# Antibody substitutions at the β-sheet face of RsbW

The target is the serine-protein kinase RsbW from Enterobacteriaceae. An antibody Fv is modeled against a site formed by several of its β-strands and adjoining loops, where nonpolar patches lie among charged and polar side chains.

Target sequence: MSAVLTLPARLDALGPLADALAQFMAPLPVDDGWRFAFDLAVCEAAANVIRHALEETPARHFTVEFHRDDASAWVKLADDGNAIPDDRLDAARDRAQDDDAALMSEGGRGLMLIYACVDEVDYRAGQINSLTLRKRFTGDVVT

Starting Fv: VH: QVQLVQSGAEVKKPGASVKVSCKASGYTSTDSFIHWVRQAPGQGLEWMGYIDILKDRTKYNEKFKGKATMTSDTSASTAYMELSSLRSDDTAVYYCARVPPFFFELDYWGQGTTVTVSS VL: DIVMTQSPSTLSASVGDRVTITCKASQSIFLNLAWYQQKPGKAPKLLISDASVLQSGVPSRFSGSGSGTEFTLTISSLQPDDFATYFCQQIDIDDYTFGQGTKLEIK

This is the structural model for those sequences.
Amino acid sequence: MSAVLTLPARLDALGPLADALAQFMAPLPVDDGWRFAFDLAVCEAAANVIRHALEETPARHFTVEFHRDDASAWVKLADDGNAIPDDRLDAARDRAQDDDAALMSEGGRGLMLIYACVDEVDYRAGQINSLTLRKRFTGDVVT
Amino acid sequence: QVQLVQSGAEVKKPGASVKVSCKASGYTSTDSFIHWVRQAPGQGLEWMGYIDILKDRTKYNEKFKGKATMTSDTSASTAYMELSSLRSDDTAVYYCARVPPFFFELDYWGQGTTVTVSS
Amino acid sequence: DIVMTQSPSTLSASVGDRVTITCKASQSIFLNLAWYQQKPGKAPKLLISDASVLQSGVPSRFSGSGSGTEFTLTISSLQPDDFATYFCQQIDIDDYTFGQGTKLEIK
Repeated sequence: MSAVLTLPARLDALGPLADALAQFMAPLPVDDGWRFAFDLAVCEAAANVIRHALEETPARHFTVEFHRDDASAWVKLADDGNAIPDDRLDAARDRAQDDDAALMSEGGRGLMLIYACVDEVDYRAGQINSLTLRKRFTGDVVT
Repeated sequence: QVQLVQSGAEVKKPGASVKVSCKASGYTSTDSFIHWVRQAPGQGLEWMGYIDILKDRTKYNEKFKGKATMTSDTSASTAYMELSSLRSDDTAVYYCARVPPFFFELDYWGQGTTVTVSS
Repeated sequence: DIVMTQSPSTLSASVGDRVTITCKASQSIFLNLAWYQQKPGKAPKLLISDASVLQSGVPSRFSGSGSGTEFTLTISSLQPDDFATYFCQQIDIDDYTFGQGTKLEIK
């Protein structure tokens, strides 16, 4: 099952996004802690697209796709804006493994929170940038 | 409702060139990507590149740089691909296909244009 | 450059059979894989995106699975309309490499 949202590059778009995400997560076989973590990651990813990729330009837009299979859910965000530099992604991944760094910088904190809240992050930069966040329904992949 | 209609079959001699067209209809946005894919007789699919019709930006598979030239006419909702210095191994069906804005899949395909290069 | 390798190249099967087609990527492509069906003389048709997401209007007997480097397309009970050639494609942002194809023939 898939759903697609097209949103303007305005921070008030996070409200409609959160509502759609809540509807998507409602039937998932997960607890509220899982839903909170995934919501935090997706909303932070969208805020990154709005603020940095599209520079809060209301005439521009981005898409959010919601997907699941039997084992996991994932969200794909696509934009035609500024790419996230590779060194910033690497730093966020490394800091997410280090609890001391989790409370430090404004820009790096957002990306760090994404890595801390989901199981996999895939980013591809180009004329269209794509950020995919995947979270498994359980801690174990095989049971 | 989305349709991609390609120009008709072409028979060419080696050394000639050919220009294939792909006209889009039935969609409300010109910001789609048009991809070109070739298929030689009895062979698989080969990605050639794309053009962003709205921004007139292109990306080519390195194999086809210098062979293929992709252009567009946004007002006519038409993408073009020109093949130069044709050889017999350029004989193939050439497809255009759409990727909607911010997606990556080839969801609608043209009917294909057969280009035959023979002496 | 990402190489996509399909197996088998040709598969013979009967109506009602369950068939599985495999696609391997030379490096991890996460979930960024599509499956296409092509009948002789026709353009390809998109079946599956994101490795497992069935496209609208595609019969539920089609399913996809996998992530990373190994992916499968499964047809649970073959119908006469399913005899065709199947292609996988990696869907990197600026790189759309196809597998070489799997021809599914009637036995």

Residues are numbered sequentially along each chain, not by an antibody convention. All structures are modeled, and the effects on binding are estimates that no experiment has tested.

In the starting design, which is the first lead, heavy-chain F102, F103 and F104 of CDR-H3 lie across the sheet, while CDR-H1 and CDR-H2 meet the target loop bearing Q127 and I128. The light chain covers the strands around target K76, D122 and R124. Each variant is built from the current lead and compared with it.

## CDR-H2, CDR-L2 and the CDR-H3 loop

According to the prediction, the heavy-chain Y50D + light-chain D50R variant binds far worse than the current lead. In the lead, heavy-chain Y50 (CDR-H2) rests on target Q127, and light-chain D50 (CDR-L2) forms a salt bridge with target K76, although it also lies near the target's acidic E65. The variant has no reliable modeled placement. Arginine could repel K76, but loss of the tyrosine may also contribute.

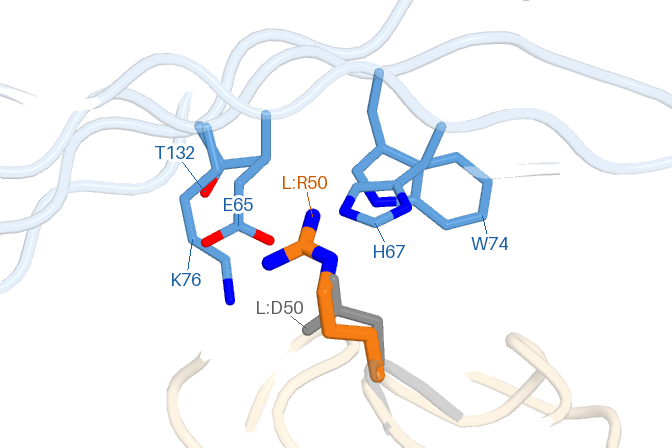
Light-chain D50R is overlaid on the lead's pose near target E65, W74 and K76, with the old side chain gray, the new one orange and target residues blue. Dashes in these pictures mark polar contacts in a single prediction; only those that persist from model to model count as bonds in the text.

One would expect the heavy-chain P101Y variant to bind much more tightly than the current lead. This CDR-H3 proline makes no consistent target contact, whereas tyrosine lies against target D80 and I128 and hydrogen-bonds to D80. The gain plausibly comes from reaching a surface that suits both a ring and a hydroxyl. P101Y is carried forward.

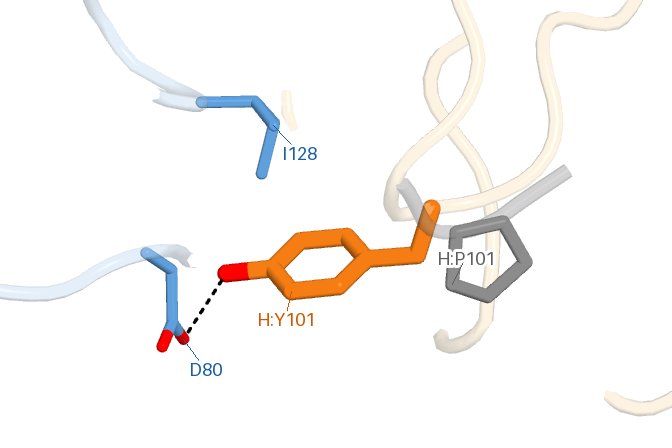
Heavy-chain P101Y is shown with target D80 and I128.

The heavy-chain F104S variant is predicted to bind far less strongly. Phenylalanine sits against target K76, I128 and S130, while serine keeps no lasting contact, apparently being too short to cover this patch.

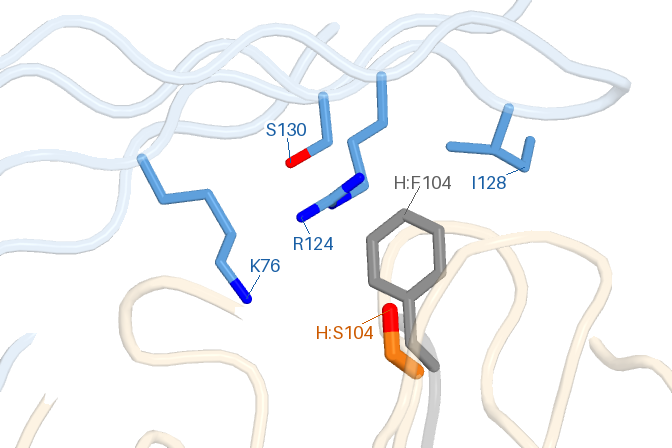
Heavy-chain F104S is shown with target K76, R124, I128 and S130.

## The flanking loops CDR-L1, CDR-L2 and CDR-H2

With light-chain F30Y + D50G introduced, predicted affinity falls sharply. Light-chain F30 (CDR-L1) normally covers target E120, D122, T132 and R134, and light-chain D50 pairs with target K76. Glycine cannot make that salt bridge, and the tyrosine hydroxyl may fit poorly, but the variant's position is uncertain and the two effects cannot be separated.

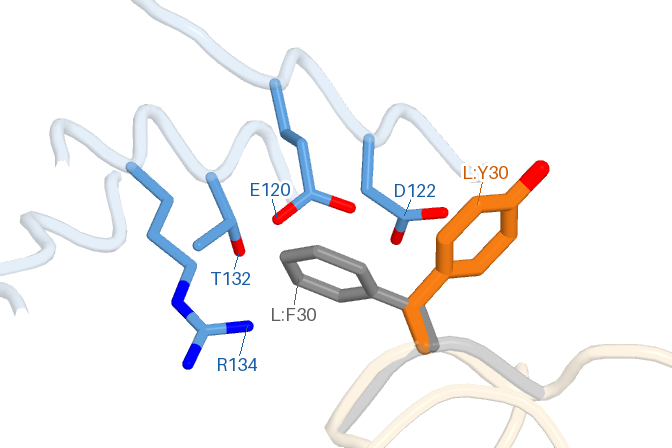
Light-chain F30Y is overlaid on the lead's pose near target E120, D122, T132 and R134.

Heavy-chain R57E leaves the computed stability of the complex about unchanged. The CDR-H2 arginine only grazes target Q127. Glutamate hydrogen-bonds to it, but the salt bridge from heavy-chain K55 to target D80 disappears, so gain and loss may cancel. The substitution is not kept.

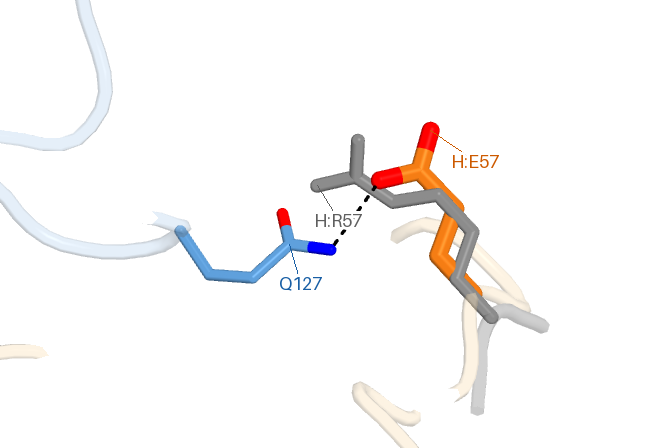
Heavy-chain R57E is shown with target Q127.

## The aromatic contacts of CDR-H3 and CDR-L1

The heavy-chain F104T + light-chain V53H variant is predicted to bind far worse than the current lead. It replaces both the ring over target I128 and S130 and a CDR-L2 valine that touches target H67 and W74. No dependable pose emerges. By analogy with F104S, the small, polar threonine could suffice to explain the loss, leaving the histidine's effect unknown.

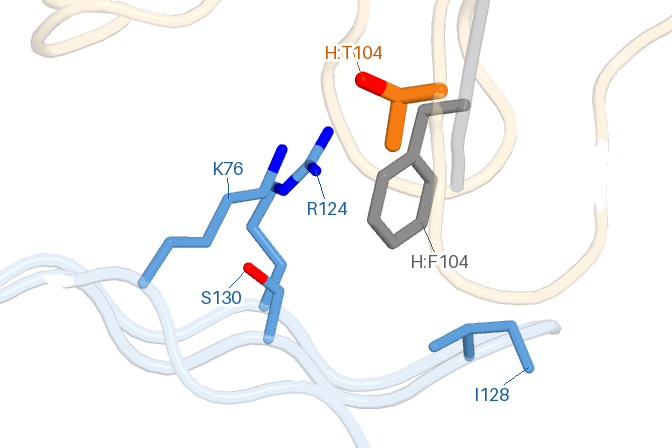
Heavy-chain F104T is shown with target K76, R124, I128 and S130.

The heavy-chain F104I variant is expected to bind much more weakly. Of the phenylalanine's contacts, isoleucine retains only a marginal one with target K76. Hydrophobicity alone seems insufficient, as a branched side chain lacks the ring's reach and flat face.

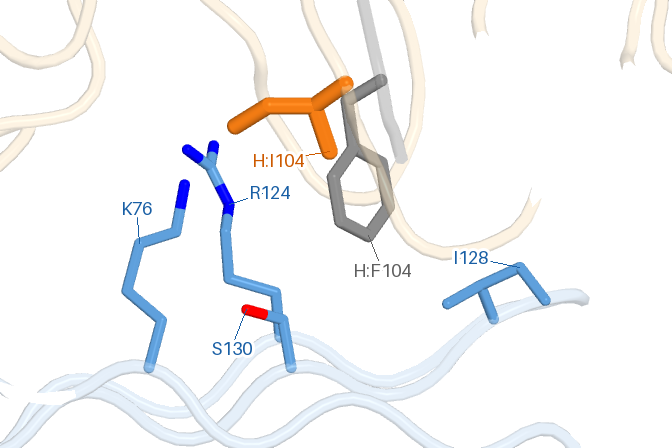
Heavy-chain F104I is shown with target K76, R124, I128 and S130.

The heavy-chain K55Y + F104W variant is predicted to bind less strongly. Tryptophan keeps the phenylalanine's contacts and adds target A78 and R124. However, the CDR-H2 tyrosine merely brushes target D80, where lysine forms a salt bridge, and heavy-chain F33 loses contact with target Q127. The decline is milder than in the preceding F104 variants, suggesting that an aromatic ring is better tolerated, though neither substitution is isolated.

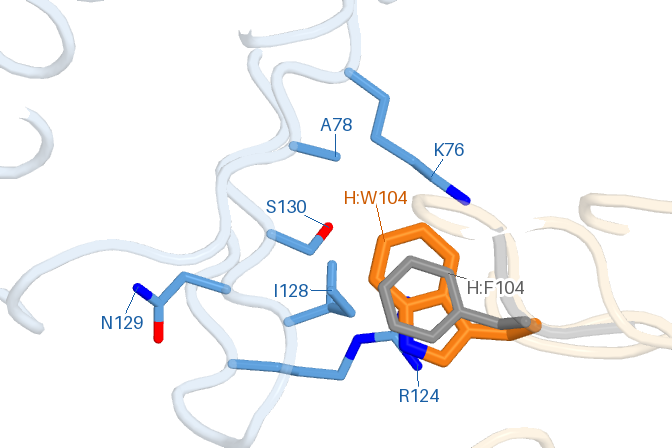
Heavy-chain F104W is shown with target K76, A78, R124, I128 and S130.

With light-chain F30K introduced, modeled affinity drops steeply. The ring spanning target E120, D122, T132 and R134 is gone, and the variant cannot be placed with confidence. Although lysine might pair with the acidic residues, this patch appears to prefer broad packing, and R134 may oppose a positive charge.

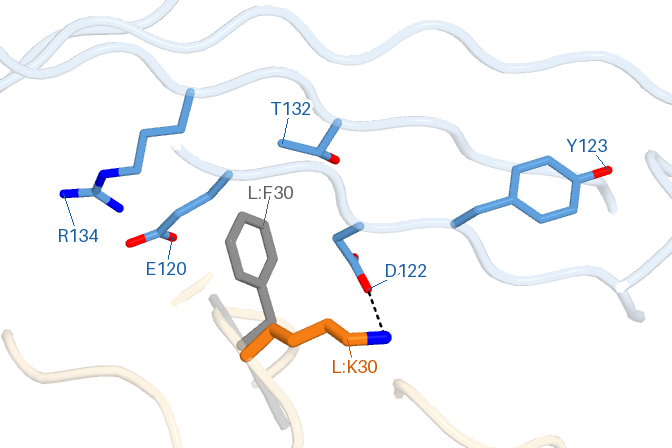
Light-chain F30K is shown with target E120, D122, T132 and R134.

Heavy-chain F102W strongly destabilizes the modeled complex. Phenylalanine contacts target T63, A78, D79, D80 and I128, and tryptophan keeps these while adding H61. The contacts do not explain the loss, though the larger ring may fit with strain.

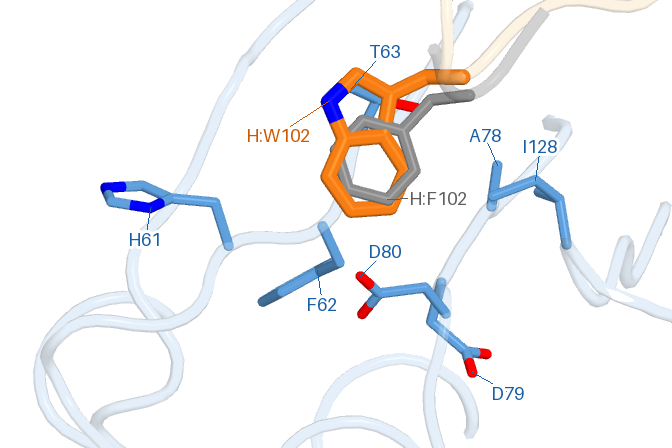
Heavy-chain F102W is shown with target H61, T63, A78, D79, D80 and I128.

According to the prediction, the heavy-chain F104M variant binds far worse than the current lead. Methionine only skims target S130, and a new contact between light-chain L31 and target R134 evidently does not compensate. A flexible nonpolar chain seems unable to stand in for the ring.

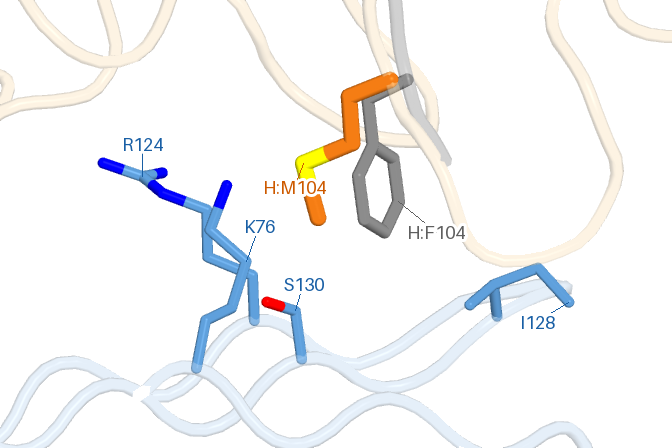
Heavy-chain F104M is shown with target K76, R124, I128 and S130.

## CDR-L3, CDR-L2 and CDR-H2

One would expect the light-chain I93T variant to bind more tightly than the current lead. The CDR-L3 isoleucine hardly reaches target R124, whereas threonine and its neighbor, light-chain D92, both form backbone hydrogen bonds with it. Heavy-chain D52 also gains a hydrogen bond to target Q127, although heavy-chain K55 now approaches the like-charged target R60. Because the bonds to R124 involve backbone, the benefit may reflect better seating of the loop. I93T is carried forward.

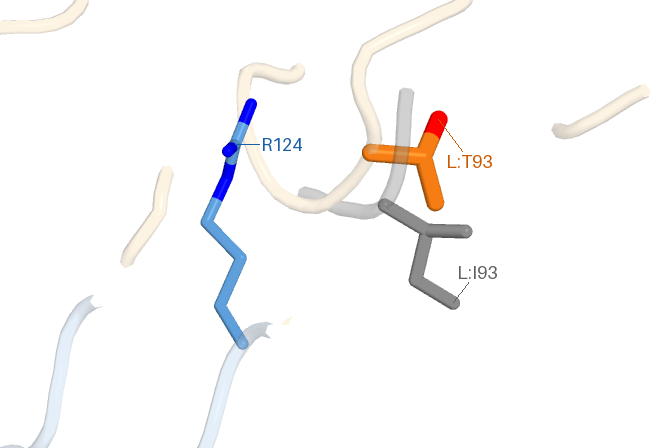
Light-chain I93T is shown with target R124.

The heavy-chain Y50I + light-chain D50Q variant is expected to bind far less strongly. In the lead, heavy-chain Y50 has only a glancing contact with target Q127, while light-chain D50 still pairs with target K76. The variant's pose is unresolved. Every variant lacking this aspartate fares poorly, which points to the salt bridge, but each also carries a second substitution.

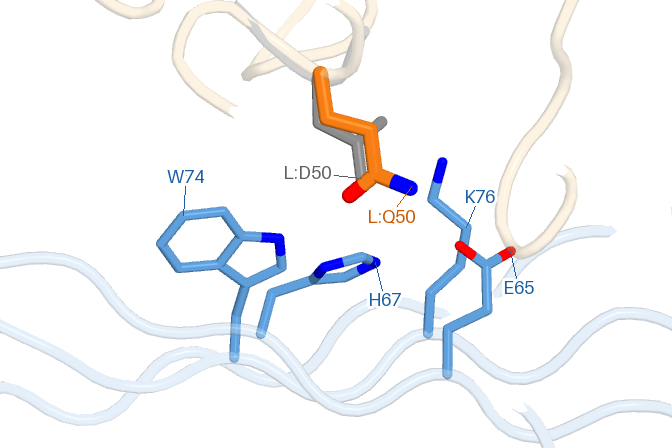
Light-chain D50Q is overlaid on the lead's pose near target E65, H67, W74 and K76.

With heavy-chain R57V + light-chain D92S introduced, predicted affinity rises. Valine rests against target Q127, which the arginine does not steadily touch. Serine preserves the backbone hydrogen bond to target R124 and removes a negative charge near target D122. Heavy-chain Y50 and D52 settle against Q127 and heavy-chain K55 against target D80, while heavy-chain Y101 loses its hydrogen bond to D80. Closer packing and reduced repulsion may each contribute, and both substitutions are carried forward.

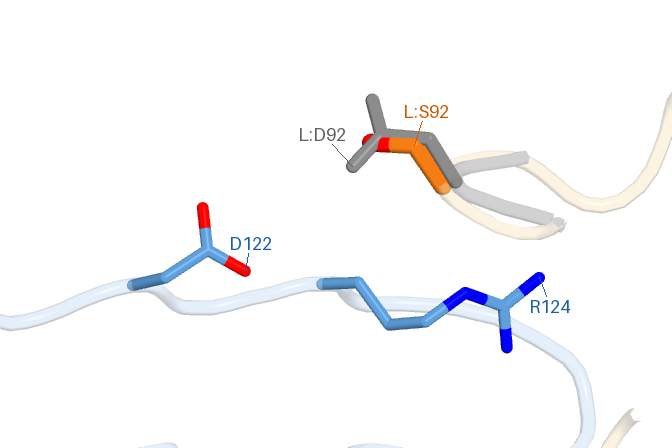
Light-chain D92S is shown with target D122 and R124.

## Around target D80 and D122

Heavy-chain D52N + Y101R destabilizes the predicted complex. The CDR-H2 asparagine loses the aspartate's hydrogen bond and packing with target Q127. Arginine, despite its complementary charge, makes only faint contact with target D80, and likewise with I128. Heavy-chain K55 also loses its packing and hydrogen bond to D80, though it moves clear of target R60. Either substitution could be responsible.

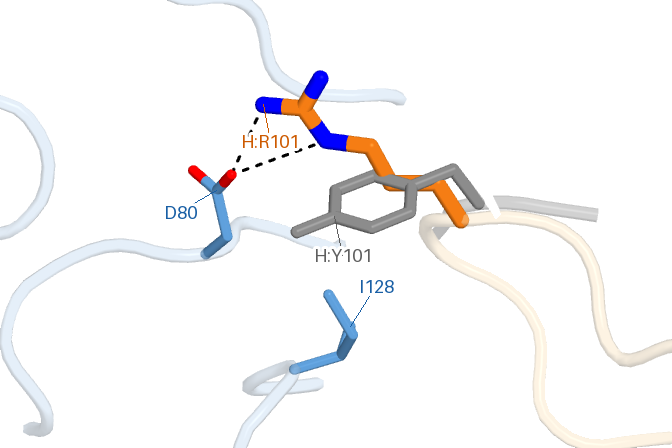
Heavy-chain Y101R is shown with target D80 and I128.

The heavy-chain F102H variant is predicted to bind about as well as the current lead. Histidine keeps target T63, A78, D79 and I128, exchanges H61 and D80 for F62, and hydrogen-bonds to T63, which heavy-chain F103 now also touches. Together with F102W, this suggests that ring size matters more here than hydrophobicity. The lead retains phenylalanine.

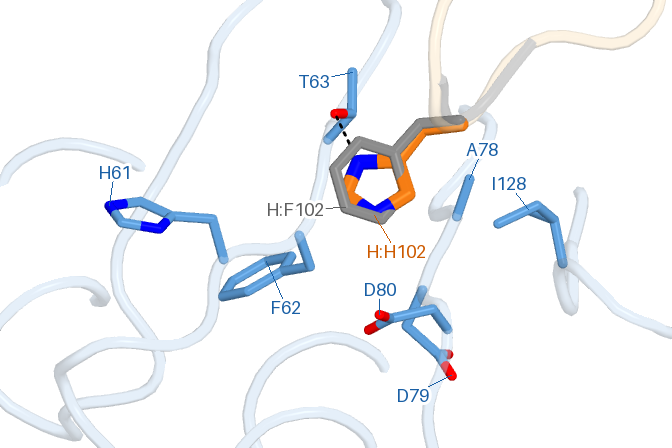
Heavy-chain F102H is shown with target H61, F62, T63, A78, D80 and I128.

The light-chain N32I variant is expected to bind much more weakly. The CDR-L1 asparagine hydrogen-bonds to target D122, which the isoleucine side chain cannot do; it leans on target R124 instead. Heavy-chain D52 and K55 also lose some contact with target Q127 and D80, respectively, so the asparagine may help position the whole Fv.

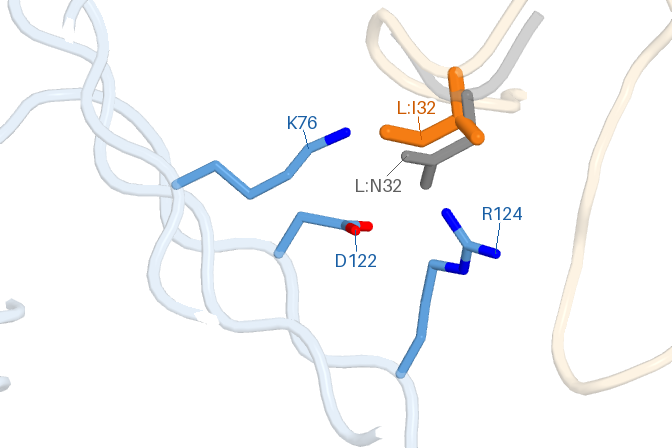
Light-chain N32I is shown with target K76, D122 and R124.

## The interface as a whole

The best design combines heavy-chain R57V + P101Y with light-chain D92S + I93T and is predicted to bind far better than the start, with a confidently modeled interface.

Final Fv: VH: QVQLVQSGAEVKKPGASVKVSCKASGYTSTDSFIHWVRQAPGQGLEWMGYIDILKDVTKYNEKFKGKATMTSDTSASTAYMELSSLRSDDTAVYYCARVPYFFFELDYWGQGTTVTVSS VL: DIVMTQSPSTLSASVGDRVTITCKASQSIFLNLAWYQQKPGKAPKLLISDASVLQSGVPSRFSGSGSGTEFTLTISSLQPDDFATYFCQQISTDDYTFGQGTKLEIK

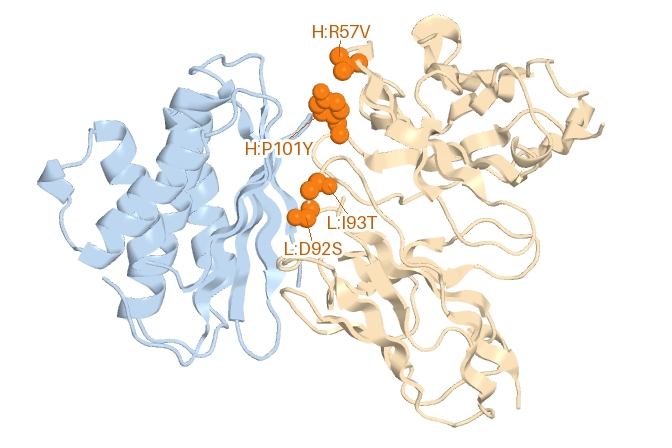
The final complex is shown with the target pale blue, the binder pale orange and side chains that differ from the start as orange spheres.

The predictions favor an aromatic CDR-H3 over target A78, D80, I128 and S130: tyrosine at heavy-chain 101, phenylalanine or histidine at 102, and phenylalanine at 104. Light-chain F30 supplies another ring beside target T132 and R134.

Around these rings, they favor a hydrogen bond from light-chain N32 to target D122, and small, neutral polar residues at light-chain 92 and 93, where backbone bonds engage target R124. Support for light-chain S92, for heavy-chain D52 and V57 at target Q127, and for the salt bridges from light-chain D50 to target K76 and heavy-chain K55 to target D80 rests mainly on paired substitutions.

They disfavor nonaromatic residues at heavy-chain 104, tryptophan at heavy-chain 102, lysine at light-chain 30, isoleucine at light-chain 32 and, less certainly, removal of the negative charge at light-chain 50.